A proline set within a helix marks this site on small ribosomal subunit protein bS20 from Candidatus Harrisonbacteria. The binder is a nanobody, with binding loops CDR1, CDR2 and CDR3.

Target sequence: MITDSAKKAYRQSLRRRARNIERKTKLQKTIKGYKALVVAKKMEEAAKALPNLYAIIDKTAKVGIIKENKANRLKSRLTHLLGSKS

Starting nanobody: QVQLVESGGGLVQAGGSLRLSCAVSGRISSIALLGWFRQAPGKEREFVATIITSDGRLLYADSVKGRFTISRDTAKNMVFLQMNSLKIEDTALYYCAVFSTSGDPFSPGYINYSYWGQGTQVTVSS

This is the structural model for those sequences.
């Protein structure tokens, strides 16, 4: 017999999984959007987007979806793109 | 309330040096990134140098690497740009910028701020 506490725990686990999927998706979309701005040479818009990108990366690492070292490398590589001339 | 004030610009001969300063006043929570940008006449604003506050990493545009040095005095809320071996193409209006965030980026209360100074002119003559 499934208890009310077990039903609640199961529903909470599904919501956590959904949140993690949303976070991964938002991270990927935010990176893609930022890179598109750099490719289009919209450097001011890219710079304005960078703090939001950092906050998403840091939160994604804080909740354990990516490792802290991966988060630091990602931020470094993405910021380096602001220095590209083309 | 928040104010960024650049200083140290001027006219300098090619090969010379200048040191830019940026005084940051007012309350800025959770600074994510701070640095220098520049805009030459008829061109878009471009990245020059930045400090990533989470790990202290310094990043430079390829065009200034080896010639410019960014630094920060956190206690005095100052950001500096030492510019050596200046070239005519370094002529631009130089802006200090600070980027901060507030709140959880996955929640409705998330706020994202950018702060820019009015700029200081650097003119490099031959």

All structures and binding effects here are a model's predictions, plausible but unmeasured. Each mutant is made from the current lead, initially the starting nanobody. Changed residues are always the binder's, and the residues they touch are the target's.

## L33E and F99L

Leu33 in CDR1 rests on Leu50 and Tyr54, and Phe99 in CDR3 covers Ala47, Lys48 and Pro51. What do L33E and F99L do?

Computed binding goes down, and no reliable pose emerges. A charge may suit this largely nonpolar patch poorly, though the lost ring could also matter.

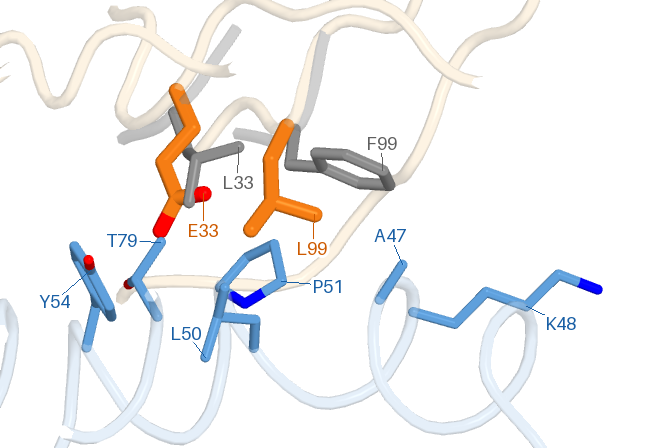
L33E and F99L overlaid on the earlier pose near target Leu50, Pro51 and Tyr54, with old side chains gray, new ones orange and target residues blue. The close-ups each come from a single predicted structure, whose polar contacts are dashed; the text counts only contacts that most of the models share.

## L59M and Y110A

Leu59 in CDR2 touches Ser76 and Thr79, while Tyr110 in CDR3 hydrogen-bonds to Asn52 and touches Ala55. How do L59M and Y110A fare?

The mutant ranks lower and cannot be placed with confidence. Losing the tyrosine's ring and hydroxyl is one possible cause.

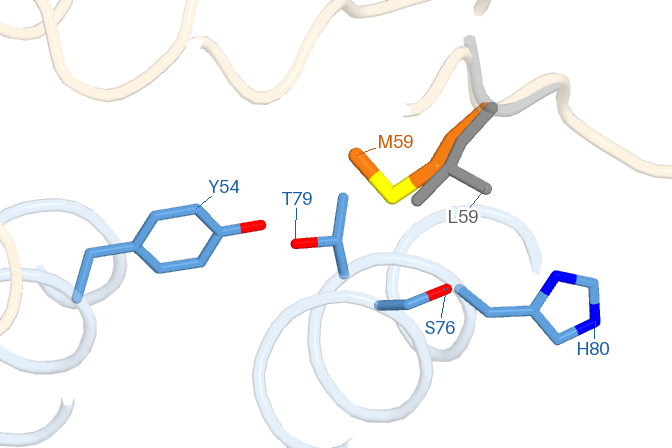
L59M on the earlier pose, beside target Ser76 and Thr79.

## L33M and F99N

Leu33 and Phe99 share the stretch from target Ala47 to Tyr54. What about L33M with F99N?

This pair is predicted to strengthen binding and becomes the current lead. Both new side chains touch just Pro51, so the contacts do not explain the gain.

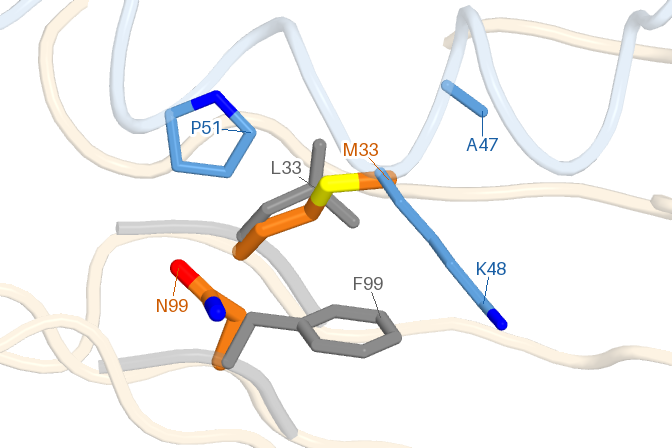
L33M and F99N near target Pro51, with the old binder laid onto the new pose.

## R57Y and P105L

Arg57 hydrogen-bonds to Tyr54 and touches Ser76. Pro105 nestles against Ala55, Ile56 and Lys59, its backbone bonding to Lys26. Do R57Y and P105L help?

Computed binding falls steeply, leaving no dependable pose. Proline's rigidity may shape CDR3, but the arginine is lost too.

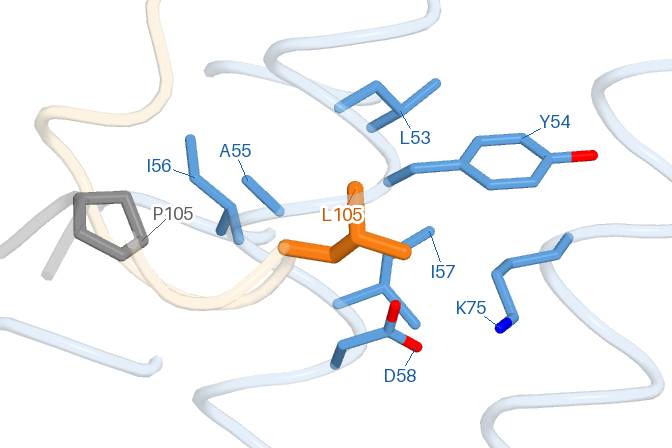
P105L on the earlier pose, near target Ala55 and Ile56.

## M33E and Y110I

Met33 touches Pro51, and Tyr110 meets Asn52 and Ala55. What follows from M33E and Y110I?

A much weaker binder is expected, its placement uncertain. Glutamate again may be costly to bury, and isoleucine cannot replace the tyrosine's hydrogen bond.

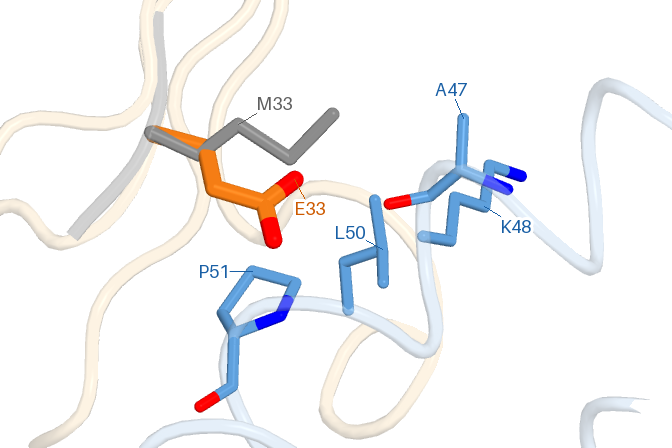
M33E on the earlier pose, beside target Leu50 and Pro51.

## I31Y and N112Q

Ile31 in CDR1 has no consistent partner, and Asn112 in CDR3 only grazes Asn52. Where do I31Y and N112Q rank?

The mutant ranks higher and is carried forward. Tyr31 lies against Tyr54 and Ala55 and hydrogen-bonds to Asp58, while Gln112 settles against Asn52. The longer reach of either may help.

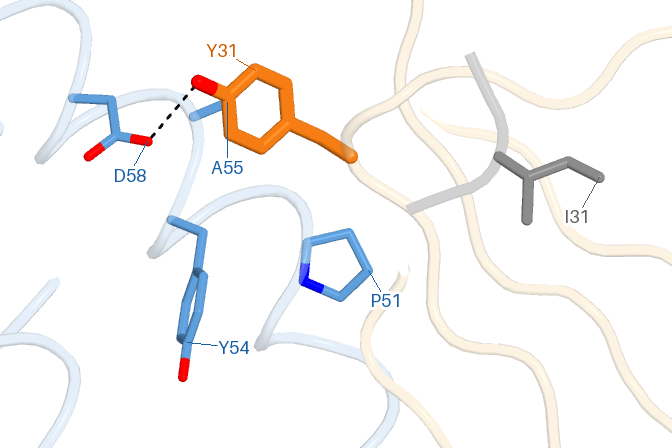
I31Y near target Tyr54, Ala55 and Asp58, with the old binder laid onto the new pose.

## I52M and S54L

In CDR2, Ile52 contacts Leu50 and Tyr54, and Ser54 brushes that same target tyrosine. What do I52M and S54L bring?

Computed binding is about level, so the current lead stays. Met52 adds Pro51 and Leu54 leans on Tyr54, but binder Arg57 loses its hydrogen bond there, perhaps cancelling any gain.

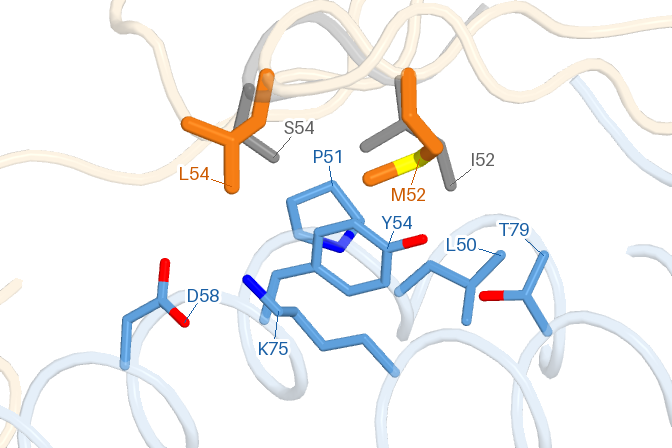
I52M and S54L beside target Leu50, Pro51 and Tyr54.

## F106G and S114V

In CDR3, Phe106 sits among Arg23, Lys26, Ile56 and Lys59, while Ser114 hardly reaches Lys48. How does the model treat F106G with S114V?

It finds the mutant far less likely to bind and gives no firm pose. Glycine probably leaves bare the isoleucine and the long hydrocarbon stems that the ring covers.

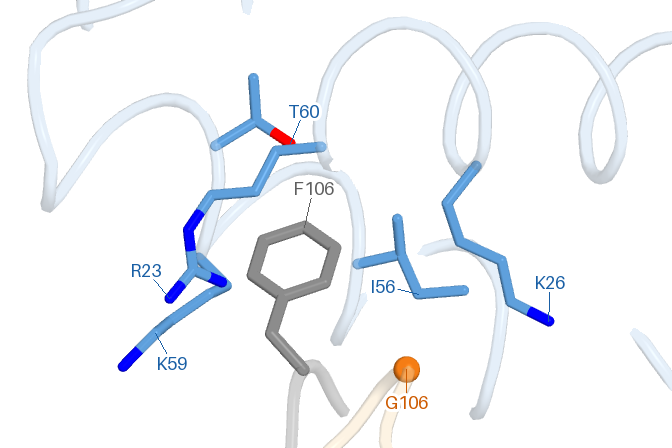
F106G among target Arg23, Lys26, Ile56 and Lys59.

## D55K and Y110F

Asp55 in CDR2 skims Tyr54, and Tyr110 hydrogen-bonds to Asn52. What happens with D55K and Y110F?

They are predicted to weaken binding. Phe110 touches Asn52 and Ala55 without the hydrogen bond, and Lys55 just reaches Asn72 and Lys75. The missing hydroxyl or added positive charge near a basic surface could be responsible.

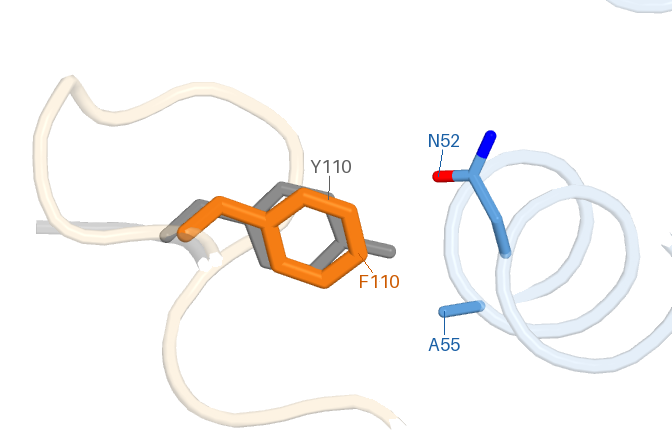
Y110F beside target Asn52 and Ala55.

## I52E, S54L and P105W

Ile52 meets Leu50 and Tyr54, Ser54 grazes Tyr54, and Pro105 fits against Ala55, Ile56 and Lys59. What is the effect of I52E, S54L and P105W?

The mutant ranks far lower, with its pose unresolved. A buried charge at binder position 52 and crowding at 105 are both plausible reasons.

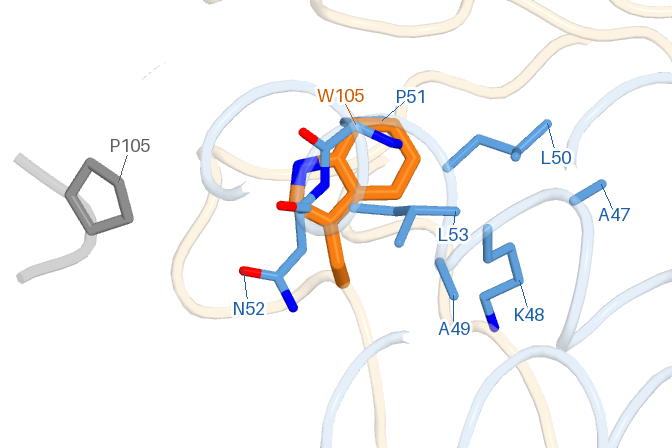
P105W on the earlier pose, with target residues Ala47 through Leu53.

## D55Y and F106Y

Asp55 lies at the edge of Tyr54, and Phe106 contacts Ile56 and its basic neighbors. How do two tyrosines, D55Y and F106Y, perform?

Computed binding goes down. Yet Tyr55 hydrogen-bonds to Asp58 and Lys75, and Tyr106 to Thr60 and the backbone of Arg23. The ring at 106 leaves Ile56, a loss that may outweigh those bonds.

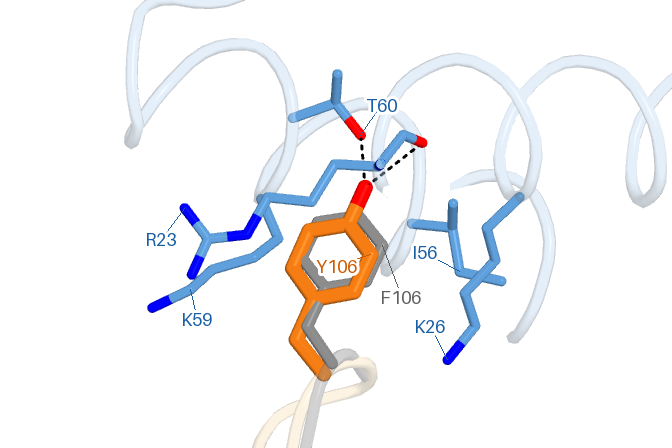
F106Y among target Arg23, Ile56 and Thr60.

## S54N, R57K and Y110E

Ser54 skirts Tyr54, Arg57 hydrogen-bonds to it while touching Ser76 and Thr79, and Tyr110 bonds to Asn52. Do S54N, R57K and Y110E suit the site?

By the model, binding is far less likely, and no clear pose appears. Staying polar may not preserve the reach and shape of arginine or tyrosine.

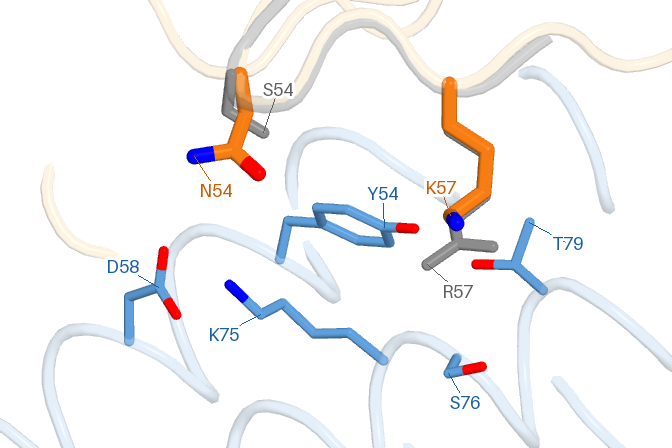
R57K and S54N on the earlier pose, near target Tyr54, Ser76 and Thr79.

## F106Y and Q112Y

Phe106 lies between Arg23, Lys26, Ile56 and Lys59, and Gln112 touches Asn52. What comes of pairing F106Y with Q112Y?

The mutant is expected to be a much weaker binder. Tyr106 again trades Ile56 for hydrogen bonds, while Tyr112 leaves Asn52 and bonds to the backbone of Lys48. Either exchange could be costly.

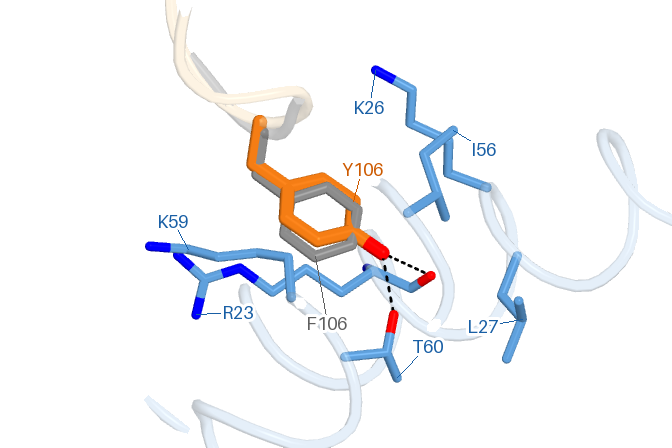
F106Y near target Arg23, Lys26, Ile56 and Thr60.

## Y31F and F106W

Tyr31 touches Tyr54 and Ala55 and bonds to Asp58, while Phe106 occupies the patch around Ile56. Are the aromatic swaps Y31F and F106W tolerated?

Computed binding drops sharply, without a trustworthy pose. Tryptophan may be too bulky here, although the hydroxyl at binder position 31 also disappears.

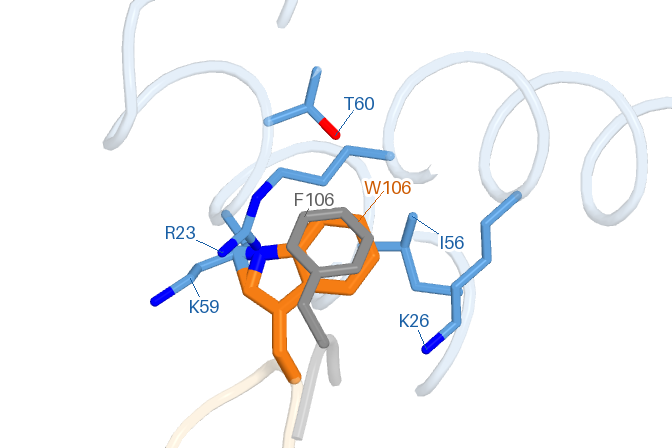
F106W among target Arg23, Lys26, Ile56 and Lys59.

## N99F and T101V

In CDR3, Asn99 touches Lys48, and Thr101 touches Pro51 and Asn52. What do N99F and T101V do?

Computed binding goes up, making this the current lead. The restored Phe99 covers Ala47 and Lys48, Val101 keeps the threonine's partners, and binder Met33 gains Ala47 and Leu50. Nonpolar cover around the proline seems helpful, though neither change is tested alone.

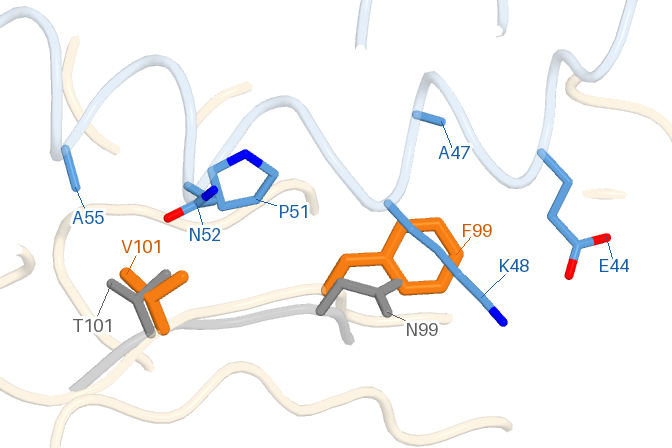
N99F and T101V along target Ala47, Lys48, Pro51 and Asn52.

## Y31N, M33V and V101I

Tyr31 contacts Tyr54, Ala55 and Asp58; Met33 contacts Ala47, Leu50 and Pro51; Val101 contacts Pro51 and Asn52. How do Y31N, M33V and V101I fare?

A stronger binder is expected, and all three changes are kept. Asn31 hydrogen-bonds to the backbone of Pro51, Val33 touches Leu50 and Pro51, and Ile101 retains Pro51 and Asn52. A closer fit around the proline may compensate for lost hydrogen bonds to Asp58 and Asn52.

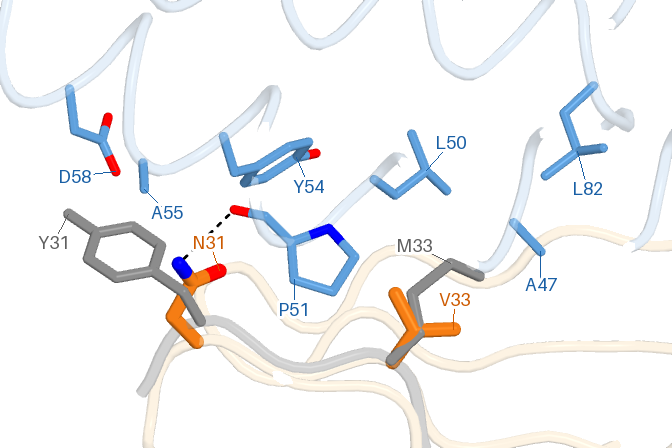
Y31N and M33V around target Leu50, Pro51 and Tyr54.

## L59F, P105A and F106A

Leu59 touches Thr79 and Gly83, Pro105 touches Ala55 and Ile56, and Phe106 spans Ile56 and the nearby basic residues. What about L59F, P105A and F106A?

They are predicted to weaken binding greatly, and the pose is uncertain. The alanines probably strip away CDR3 packing, while Phe59 may crowd its neighbors.

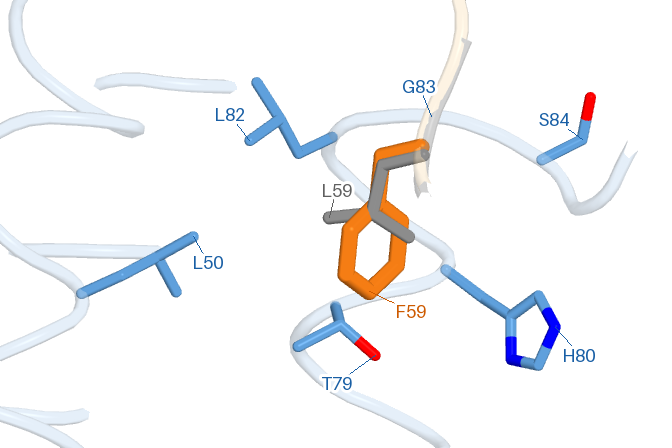
L59F on the earlier pose, near target Thr79 and Gly83.

## R57I and S114A

Arg57 lies along Ser76 and Thr79, and Ser114 scarcely meets Lys48. Where do R57I and S114A leave the design?

It ranks far lower, with no convincing pose. Short, branched isoleucine may fail to replace arginine's reach, though a role for the serine cannot be excluded.

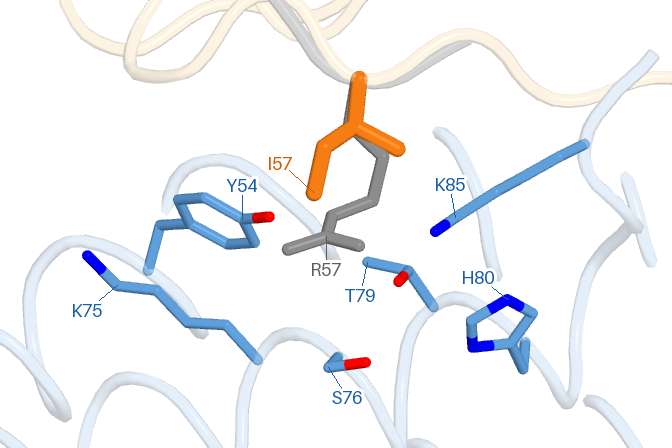
R57I on the earlier pose, beside target Ser76 and Thr79.

## What the target wants

The best design is the lead formed by Y31N, M33V and V101I. It differs from the start by I31N, L33V, T101I and N112Q, ranks far higher, and has a confidently predicted interface.

Final sequence: QVQLVESGGGLVQAGGSLRLSCAVSGRISSNAVLGWFRQAPGKEREFVATIITSDGRLLYADSVKGRFTISRDTAKNMVFLQMNSLKIEDTALYYCAVFSISGDPFSPGYIQYSYWGQGTQVTVSS

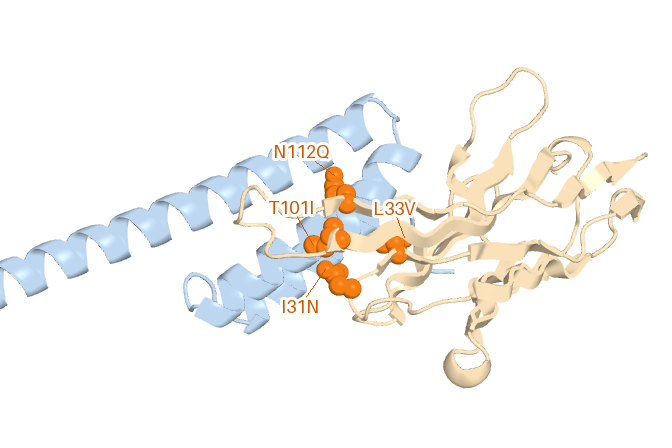
The final complex, with the target pale blue, the binder pale orange and side chains that differ from the start as orange spheres.

The predictions favor nonpolar cover on and around target Pro51, supplied by binder Val33, Phe99 and Ile101, with Asn31 bonding to the proline's backbone. They also favor keeping binder Pro105 and Phe106 against Ile56, Tyr110 against Asn52, and Arg57 along Ser76 and Thr79. Elsewhere in the modelled interface, binder Ile52 and Leu59 add nonpolar packing, while Arg45 and Asp104 form salt bridges with target Glu44 and Lys59, respectively.

Mutants rank lower when they put glutamate at binder position 33 or 52, or replace Arg57, Pro105, Phe106 or Tyr110, even with a similar side chain. Because changes always come in groups, these preferences are inferences. Overall, the predictions favor snug nonpolar packing and argue against giving it up for extra hydrogen bonds.